# Fitting a minibinder to nitrogen regulatory protein P-II

This site on nitrogen regulatory protein P-II from Methanoculleus mixes basic, acidic and hydrophobic side chains, many of them on loops. A binder has to cover greasy surface without stranding nearby charges away from water. Ours is a minibinder of 67 residues.

Target sequence: MKMVTAVVRPEMFDAVRAALEADGIYGMTVSEVMGRGAQKGIALRFRGKTMPVELIPKVKIDMVVRDADVERIVGIVRANGRTGRPGDGRIFVLPVESICRVRTDQEDPEEV

Starting binder: PTEEERAEFLAALVRQLRREGIPLRLVPFKSMEPGITYLLVDTDYAEYAFRFSDEKGEEALAEVRAQ

Modelled complex:
């Protein structure tokens, strides 16, 4: 099992989610996050005042999937979340050492 | 900065980008945090985000669109 974590533009989330659901991927956790890339923030100046650089809101989508499905899911996220501009976000693929249900000690075989 | 100052920074940024012929996209984003709206300025070179109360965000957006 892998965790696929996608950080995408807020305005692209609906398209990404719809495409994932159309592929049968429903199991996801979604959060609003604040971030900034590796570029140092640029302070804005106006009339002798400086505005602090703000973090940028993004949407984070966490999905635990089978190893065989990772490439396909990454492809769906890239195709539907891409604008071609800096700030499109990133996709992380992490190994999941173990998984268990909070409610029971048994895994539901139909859940990812 | 105050919300008024933040609105002035946003307006000045957009005006400068337009003067320089830099394409920009102005994207309003309603936060999951109640009462908060972000105005995002997206360019080929950088992103900027301006946090507002919902009411001030609407005012600031309208002002930038009217310039």
């Amino acid at each position: 099992m892998k965790m696929v974590t996608a950080v995408v533009r807020p305005e692209m989330f609906d398209a990404v989610r719809a495409a994932l659901e159309a592929d049968g991927i429903y199991g996801m956790t979604v959060s609003e996050v604040m971030g900034r890339g590796a570029q140092k923030g640029i302070a804005l100046r106006f009339r002798g005042k400086t505005m602090p650089v703000e973090l940028i809101p993004k949407v984070k989508i966490d999905m635990v999937v089978r190893d065989a499905d990772v490439e396909r899911i990454v492809g769906i996220v890239r195709a539907n979340g891409r604008t071609g501009r800096p700030g499109d976000g990133r996709i992380f693929v992490l190994p999941v050492e173990s998984i268990c249900r909070v409610r029971t000690d048994q895994e539901d075989p139909e859940e990812v | 900065p105050t919300e008024e100052e933040r609105a002035e920074f946003l307006a000045a940024l957009v005006r400068q980008l337009r003067r320089e012929g830099i394409p920009l996209r102005l994207v309003p984003f309603k936060s999951m945090e109640p009462g908060i709206t972000y105005l995002l300025v997206d360019t080929d070179y950088a992103e900027y985000a301006f946090r507002f109360s919902d009411e001030k965000g609407e005012e600031a957006l309208a002002e930038v669109r009217a310039q």

All structures and binding effects here are a model's computed guesses, presumably reasonable but not measured. Each mutant is built on the current lead, the best binder so far, and compared with it. Mutated positions always belong to the binder.

## 1. F to K at position 29 and D to Q at position 42

On the binder's first strand, F29 rests against target P10, E32 and P57. On its second, D42 forms salt bridges with target R9 and R85, close to the like charge of E11. With both mutations, predicted affinity worsens sharply.

The mutant cannot be placed on the target with confidence, so its contacts are unknown. Losing the ring, the charge or both could be responsible. The starting binder remains the lead.

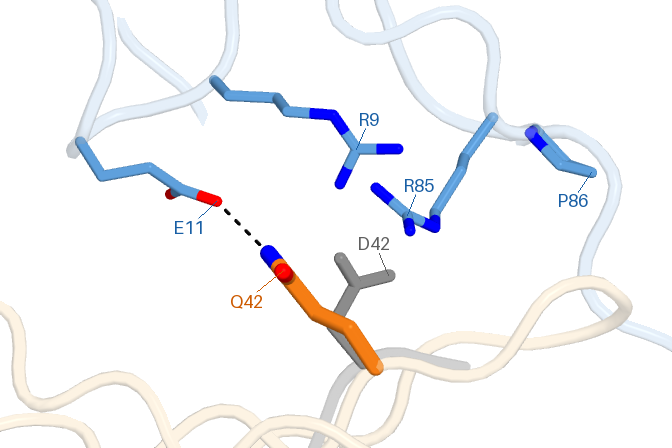
D to Q at position 42, with the old side chain in gray, the new one in orange, and target R9, E11, R85 and P86 in blue. Dashes in these pictures mark polar contacts in a single prediction; only those that persist from model to model count as bonds in the text.

## 2. R to K at position 25

R25, on the first strand, leans against target R85, bringing like charges together. The lysine mutant is predicted to bind about as tightly as the current lead.

K25 gives up the packing but stays near the target's positive charge. Any repulsion presumably persists, and the packing seems to matter little. R25 stays.

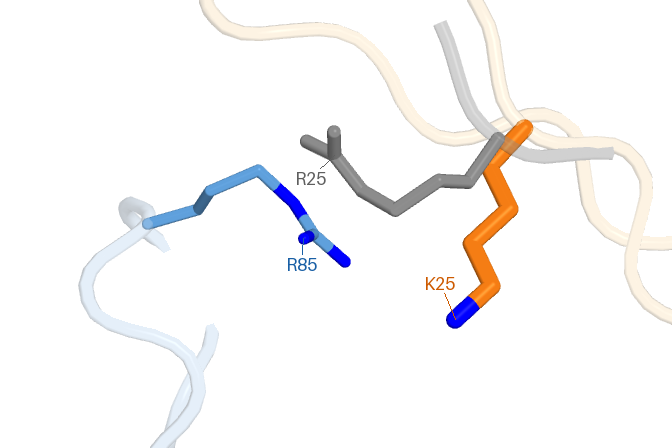
R to K at position 25, beside target R85.

## 3. S to R at position 31

S31 sits in a binder loop and hydrogen bonds to target E32. With arginine here, predicted binding drops.

R31 makes a salt bridge with the same glutamate, so the contacts alone do not explain the loss. Immobilizing a long side chain and stripping away its water may cost more than the charge pair repays. Serine is kept.

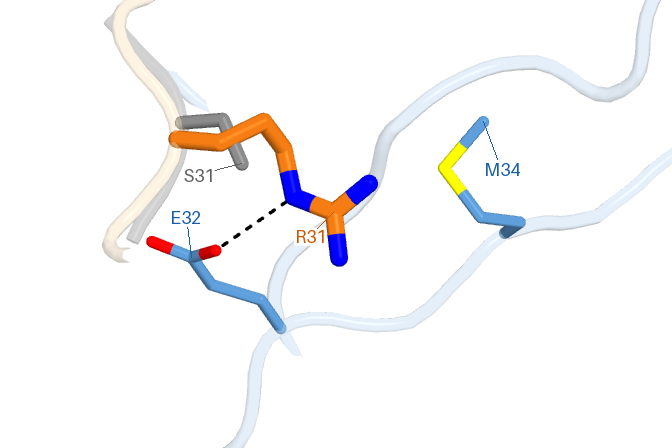
S to R at position 31, with target E32 and M34.

## 4. Y to M at position 48

Y48, on the third strand, lies against target L44. Compared with the current lead, the methionine mutant is predicted to bind worse.

M48 only grazes target L44 and I56. Elsewhere, binder F9 loses touch with target K49 and T50, and binder F50 with target M51. The broad ring may help hold this stretch of the target against the binder. Y48 is retained.

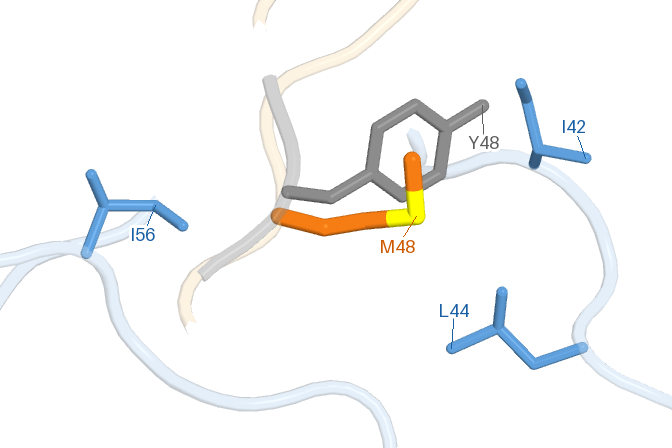
Y to M at position 48, among target I42, L44 and I56.

## 5. D to S at position 42

This time D42, the partner of target R9 and R85, changes alone. The mutation is predicted to weaken binding.

S42 makes neither salt bridge and hardly reaches target R85. Removing the acid should ease repulsion from target E11, but pairing with the arginines is apparently worth more. The lead keeps its aspartate.

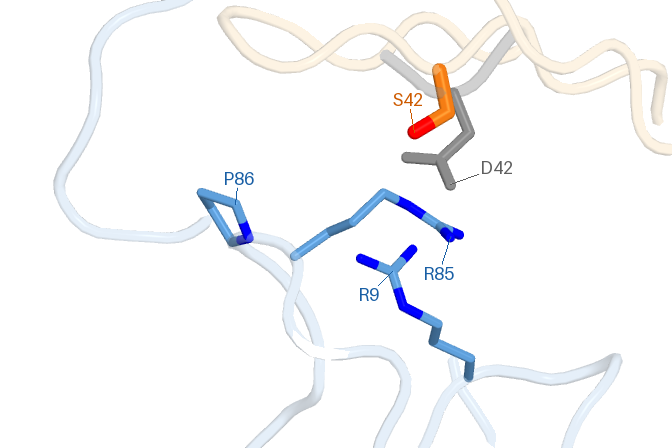
D to S at position 42, facing target R9, R85 and P86.

## 6. F to V at position 9

F9, on the first helix, spreads across target F46, K49, T50 and M51. Think of valine here as a neutral mutation for predicted binding.

V9 retains only the contact with target F46. That suggests the ring's wider reach brings little net benefit, and that touching more residues need not help. The lead is unchanged.

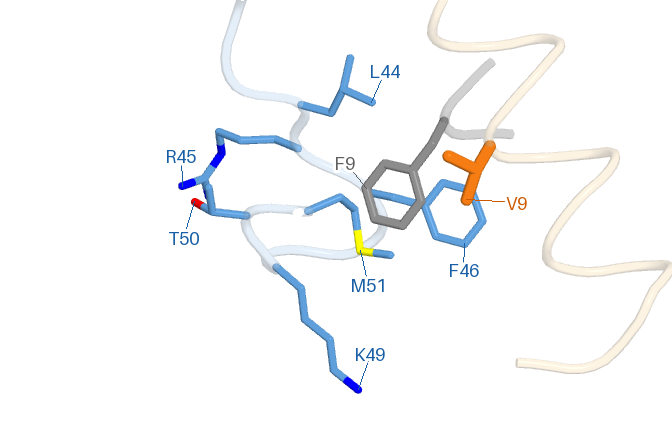
F to V at position 9, near target F46, K49, T50 and M51.

## 7. D to T at position 42 and E to T at position 47

D42 pairs with target R9 and R85, while E47, on the third strand, pairs with target R9 and K58 and touches I56. With threonine at both positions, modelled affinity worsens.

T42 merely brushes the arginines, and T47 keeps only the contact with target I56. The missing salt bridges are the likely cause, though this mutant cannot apportion the loss between positions. Neither mutation is kept.

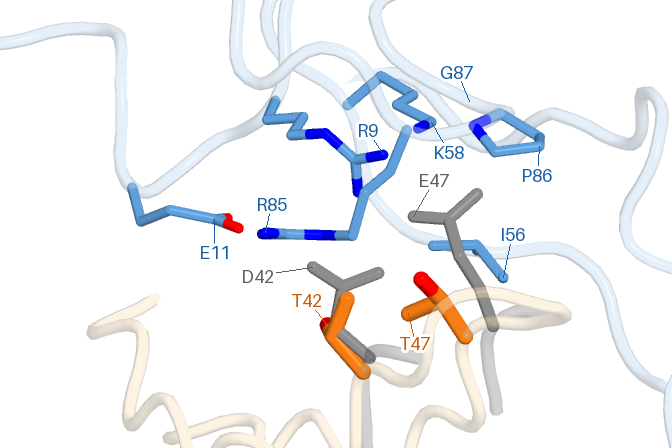
D to T at position 42 and E to T at position 47, with target R9, I56, K58 and R85.

## 8. F to L at position 29

Leucine keeps position 29 hydrophobic but removes the ring that meets target P10, E32 and P57. This mutant is predicted to bind far more loosely than the current lead.

No reliable bound arrangement emerges, just as in mutant 1, which also lacks the ring. Flat aromatic faces often sit well against prolines, and a branched side chain may be a poor substitute. The mutation is dropped.

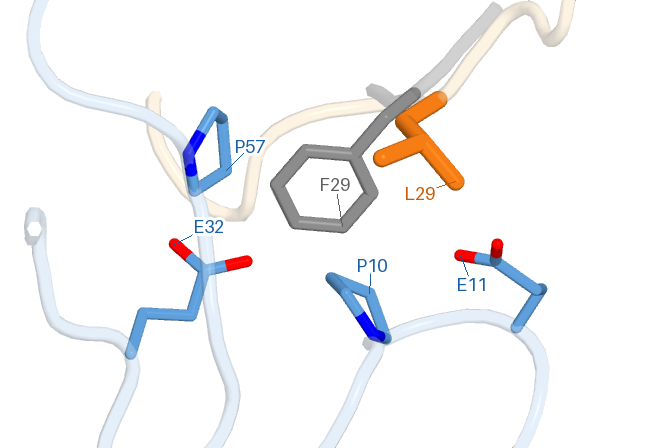
F to L at position 29, with target P10, E11, E32 and P57.

## 9. E to I at position 47

E47 combines salt bridges to target R9 and K58 with a nonpolar contact to I56. Given isoleucine instead, computed binding falls.

I47 still touches target I56 but cannot pair with either basic residue. Since binder D42 is intact, the acid at position 47 appears to matter in its own right, and it stays.

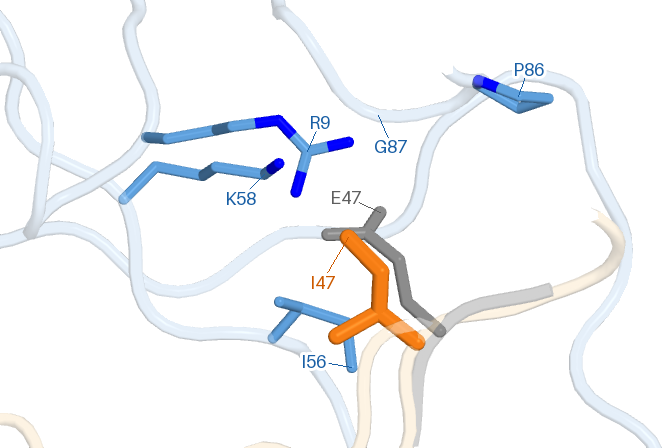
E to I at position 47, near target R9, I56 and K58.

## 10. A to L at position 49

A49, on the third strand, sets its methyl group against target I56. Weighed against the current lead, the leucine mutant has far worse predicted binding.

The modelled complex is too uncertain to reveal new contacts. A plausible reading is that the strand lies too close to the target to admit a bulky branch. Alanine remains.

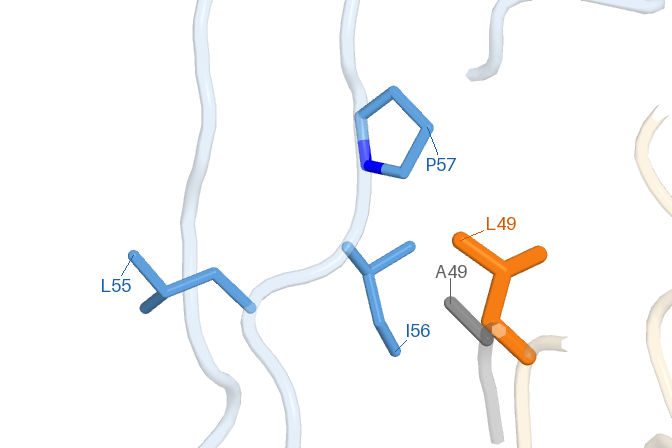
A to L at position 49, beside target L55, I56 and P57.

## 11. F to M at position 9

A flexible, unbranched side chain replaces the helix ring that touches target F46, K49, T50 and M51. The mutation is predicted to strengthen binding.

M9 contacts target F46 and M51. Binder E5 loses its salt bridge to target K49, and binder F50 its contact with target M51, so the contacts offer no simple explanation. Methionine may fit more comfortably than phenylalanine while reaching farther than valine. This mutant becomes the current lead.

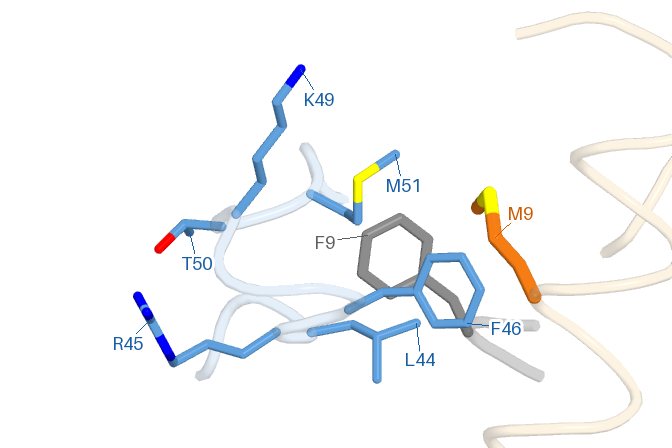
F to M at position 9, with target F46, K49, T50 and M51.

## 12. F to Y at position 29

Tyrosine adds a hydroxyl to the ring lying against target P10, E32 and P57. Think of it as an upgrade to expected binding.

Y29 preserves those contacts and adds a hydrogen bond to target E32, while binder M32 now meets target V59. Unlike leucine or lysine, tyrosine keeps the aromatic face, and giving the neighboring acid a partner probably supplies the gain. Y29 joins M9 in the current lead.

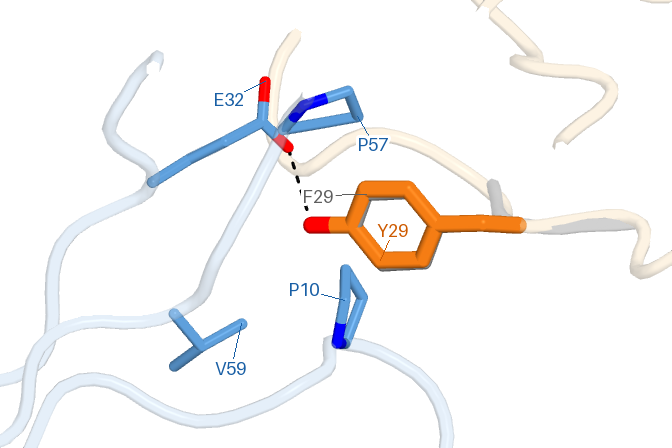
F to Y at position 29, among target P10, E32, P57 and V59.

## 13. D to E at position 44

D44, in a binder loop, makes only glancing contact with target K40, R85 and P86. With the longer acid, predicted affinity is maintained.

E44 still just skims target R85 and P86. Binder R25 gains a salt bridge with target E11 but also nears the like charge of target R9, effects that may cancel. The mutation is not carried forward.

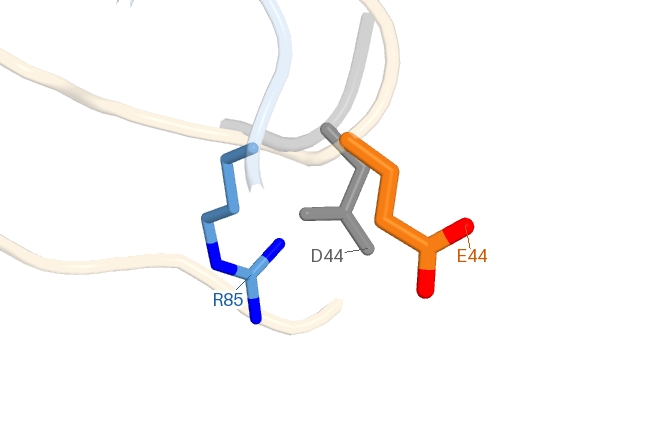
D to E at position 44, near target R85.

## 14. A to F at position 12 and A to Q at position 49

A12, on the first helix, touches target F46, and A49 touches target I56. When both are enlarged, modelled binding drops.

F12 reaches target L44 as well as F46. Q49 contacts target E54, I56 and P57 and hydrogen bonds to the backbone of L55. However, binder E47 loses a hydrogen bond to the backbone of target A38. Crowding at position 49 would agree with mutant 10, although F12 may also contribute. Both alanines stay.

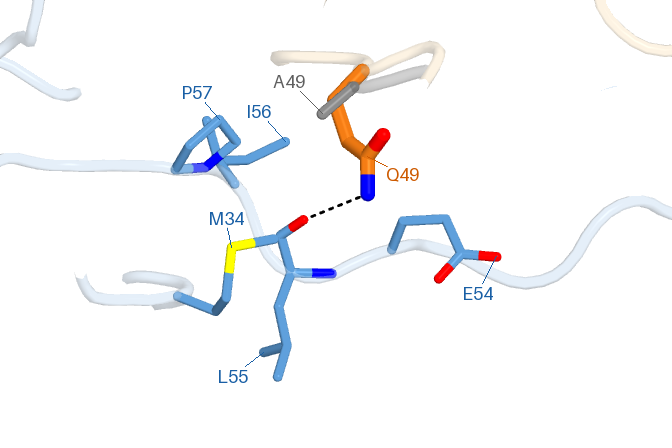
A to Q at position 49, with target E54, L55, I56 and P57.

## 15. E to L at position 47

In the current lead, E47 pairs with target R9 and K58, touches I56 and A38, and hydrogen bonds to the A38 backbone through both its side chain and its main chain. Set against that lead, the leucine mutant is predicted to bind worse.

L47 keeps the contact with target I56 and makes a backbone hydrogen bond to Q39, but the salt bridges and bonds to A38 disappear. Binder D42 also nears the like charge of target E11. As with threonine and isoleucine, a neutral side chain seems unable to replace the carboxylate. E47 stays.

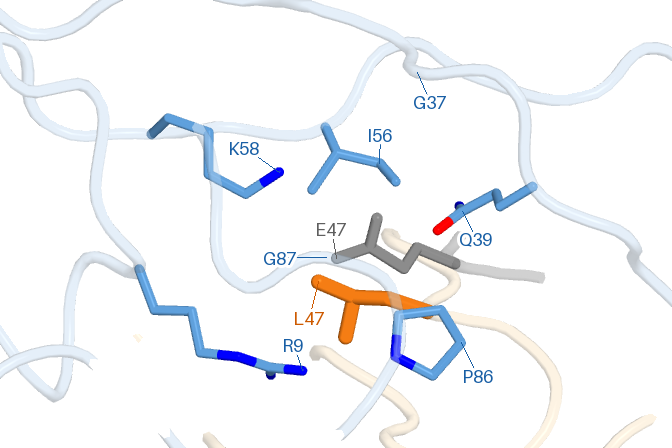
E to L at position 47, with target R9, Q39, I56 and K58.

## 16. V to I at position 27 and E to T at position 33

V27, on the first strand, rests on target E11, while the binder's loop residue E33 has no lasting target contact. Together, the mutations are predicted to strengthen binding.

I27 still meets target E11, and T33 lightly touches target E32. Elsewhere, binder Q16 gains a hydrogen bond to the backbone of target A43 and a contact with L44, and binder F50 regains target M51. Fuller packing or less negative charge near target E32 might help, but neither mutation is tested alone. Both are kept.

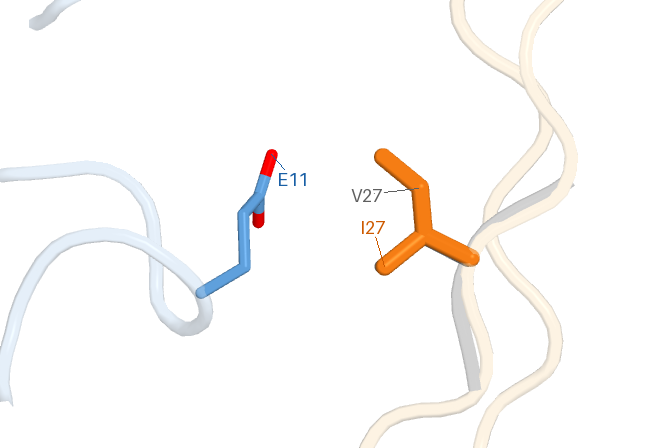
V to I at position 27, beside target E11.

## What this target wants from a binder

Mutant 16 is the best design overall, with far better predicted binding than the start. It carries F to M at position 9, V to I at position 27, F to Y at position 29 and E to T at position 33.

Final binder: PTEEERAEMLAALVRQLRREGIPLRLIPYKSMTPGITYLLVDTDYAEYAFRFSDEKGEEALAEVRAQ

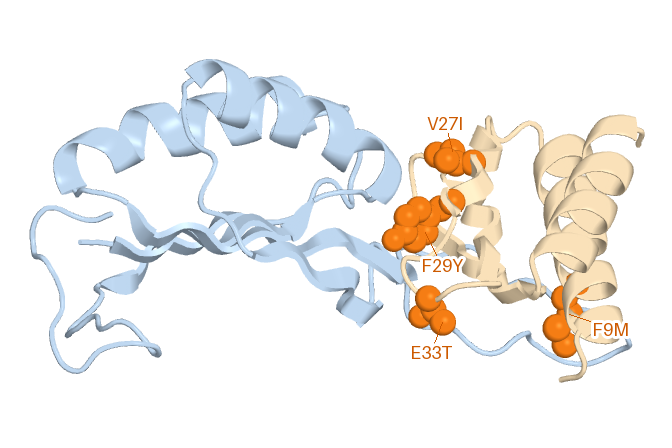
The final complex, with the target in pale blue, the binder in pale orange, and side chains that differ from the start as orange spheres.

The predictions favor acids at binder positions 42 and 47, facing the target's basic cluster of R9, K58 and R85. They favor an aromatic ring at position 29 against target P10 and P57, preferably tyrosine, which can also bond to target E32. Methionine is the best residue tried at position 9, by target F46 and M51. Binder Y48, the small S31 and A49, and the pair I27 and T33 are worth keeping, while positions 25 and 44 tolerate conservative swaps.

The predictions argue against neutralizing either central acid, removing the ring at position 29 or 48, placing arginine at position 31, or enlarging position 49. A new contact seems to help only when it leaves the surrounding fit intact.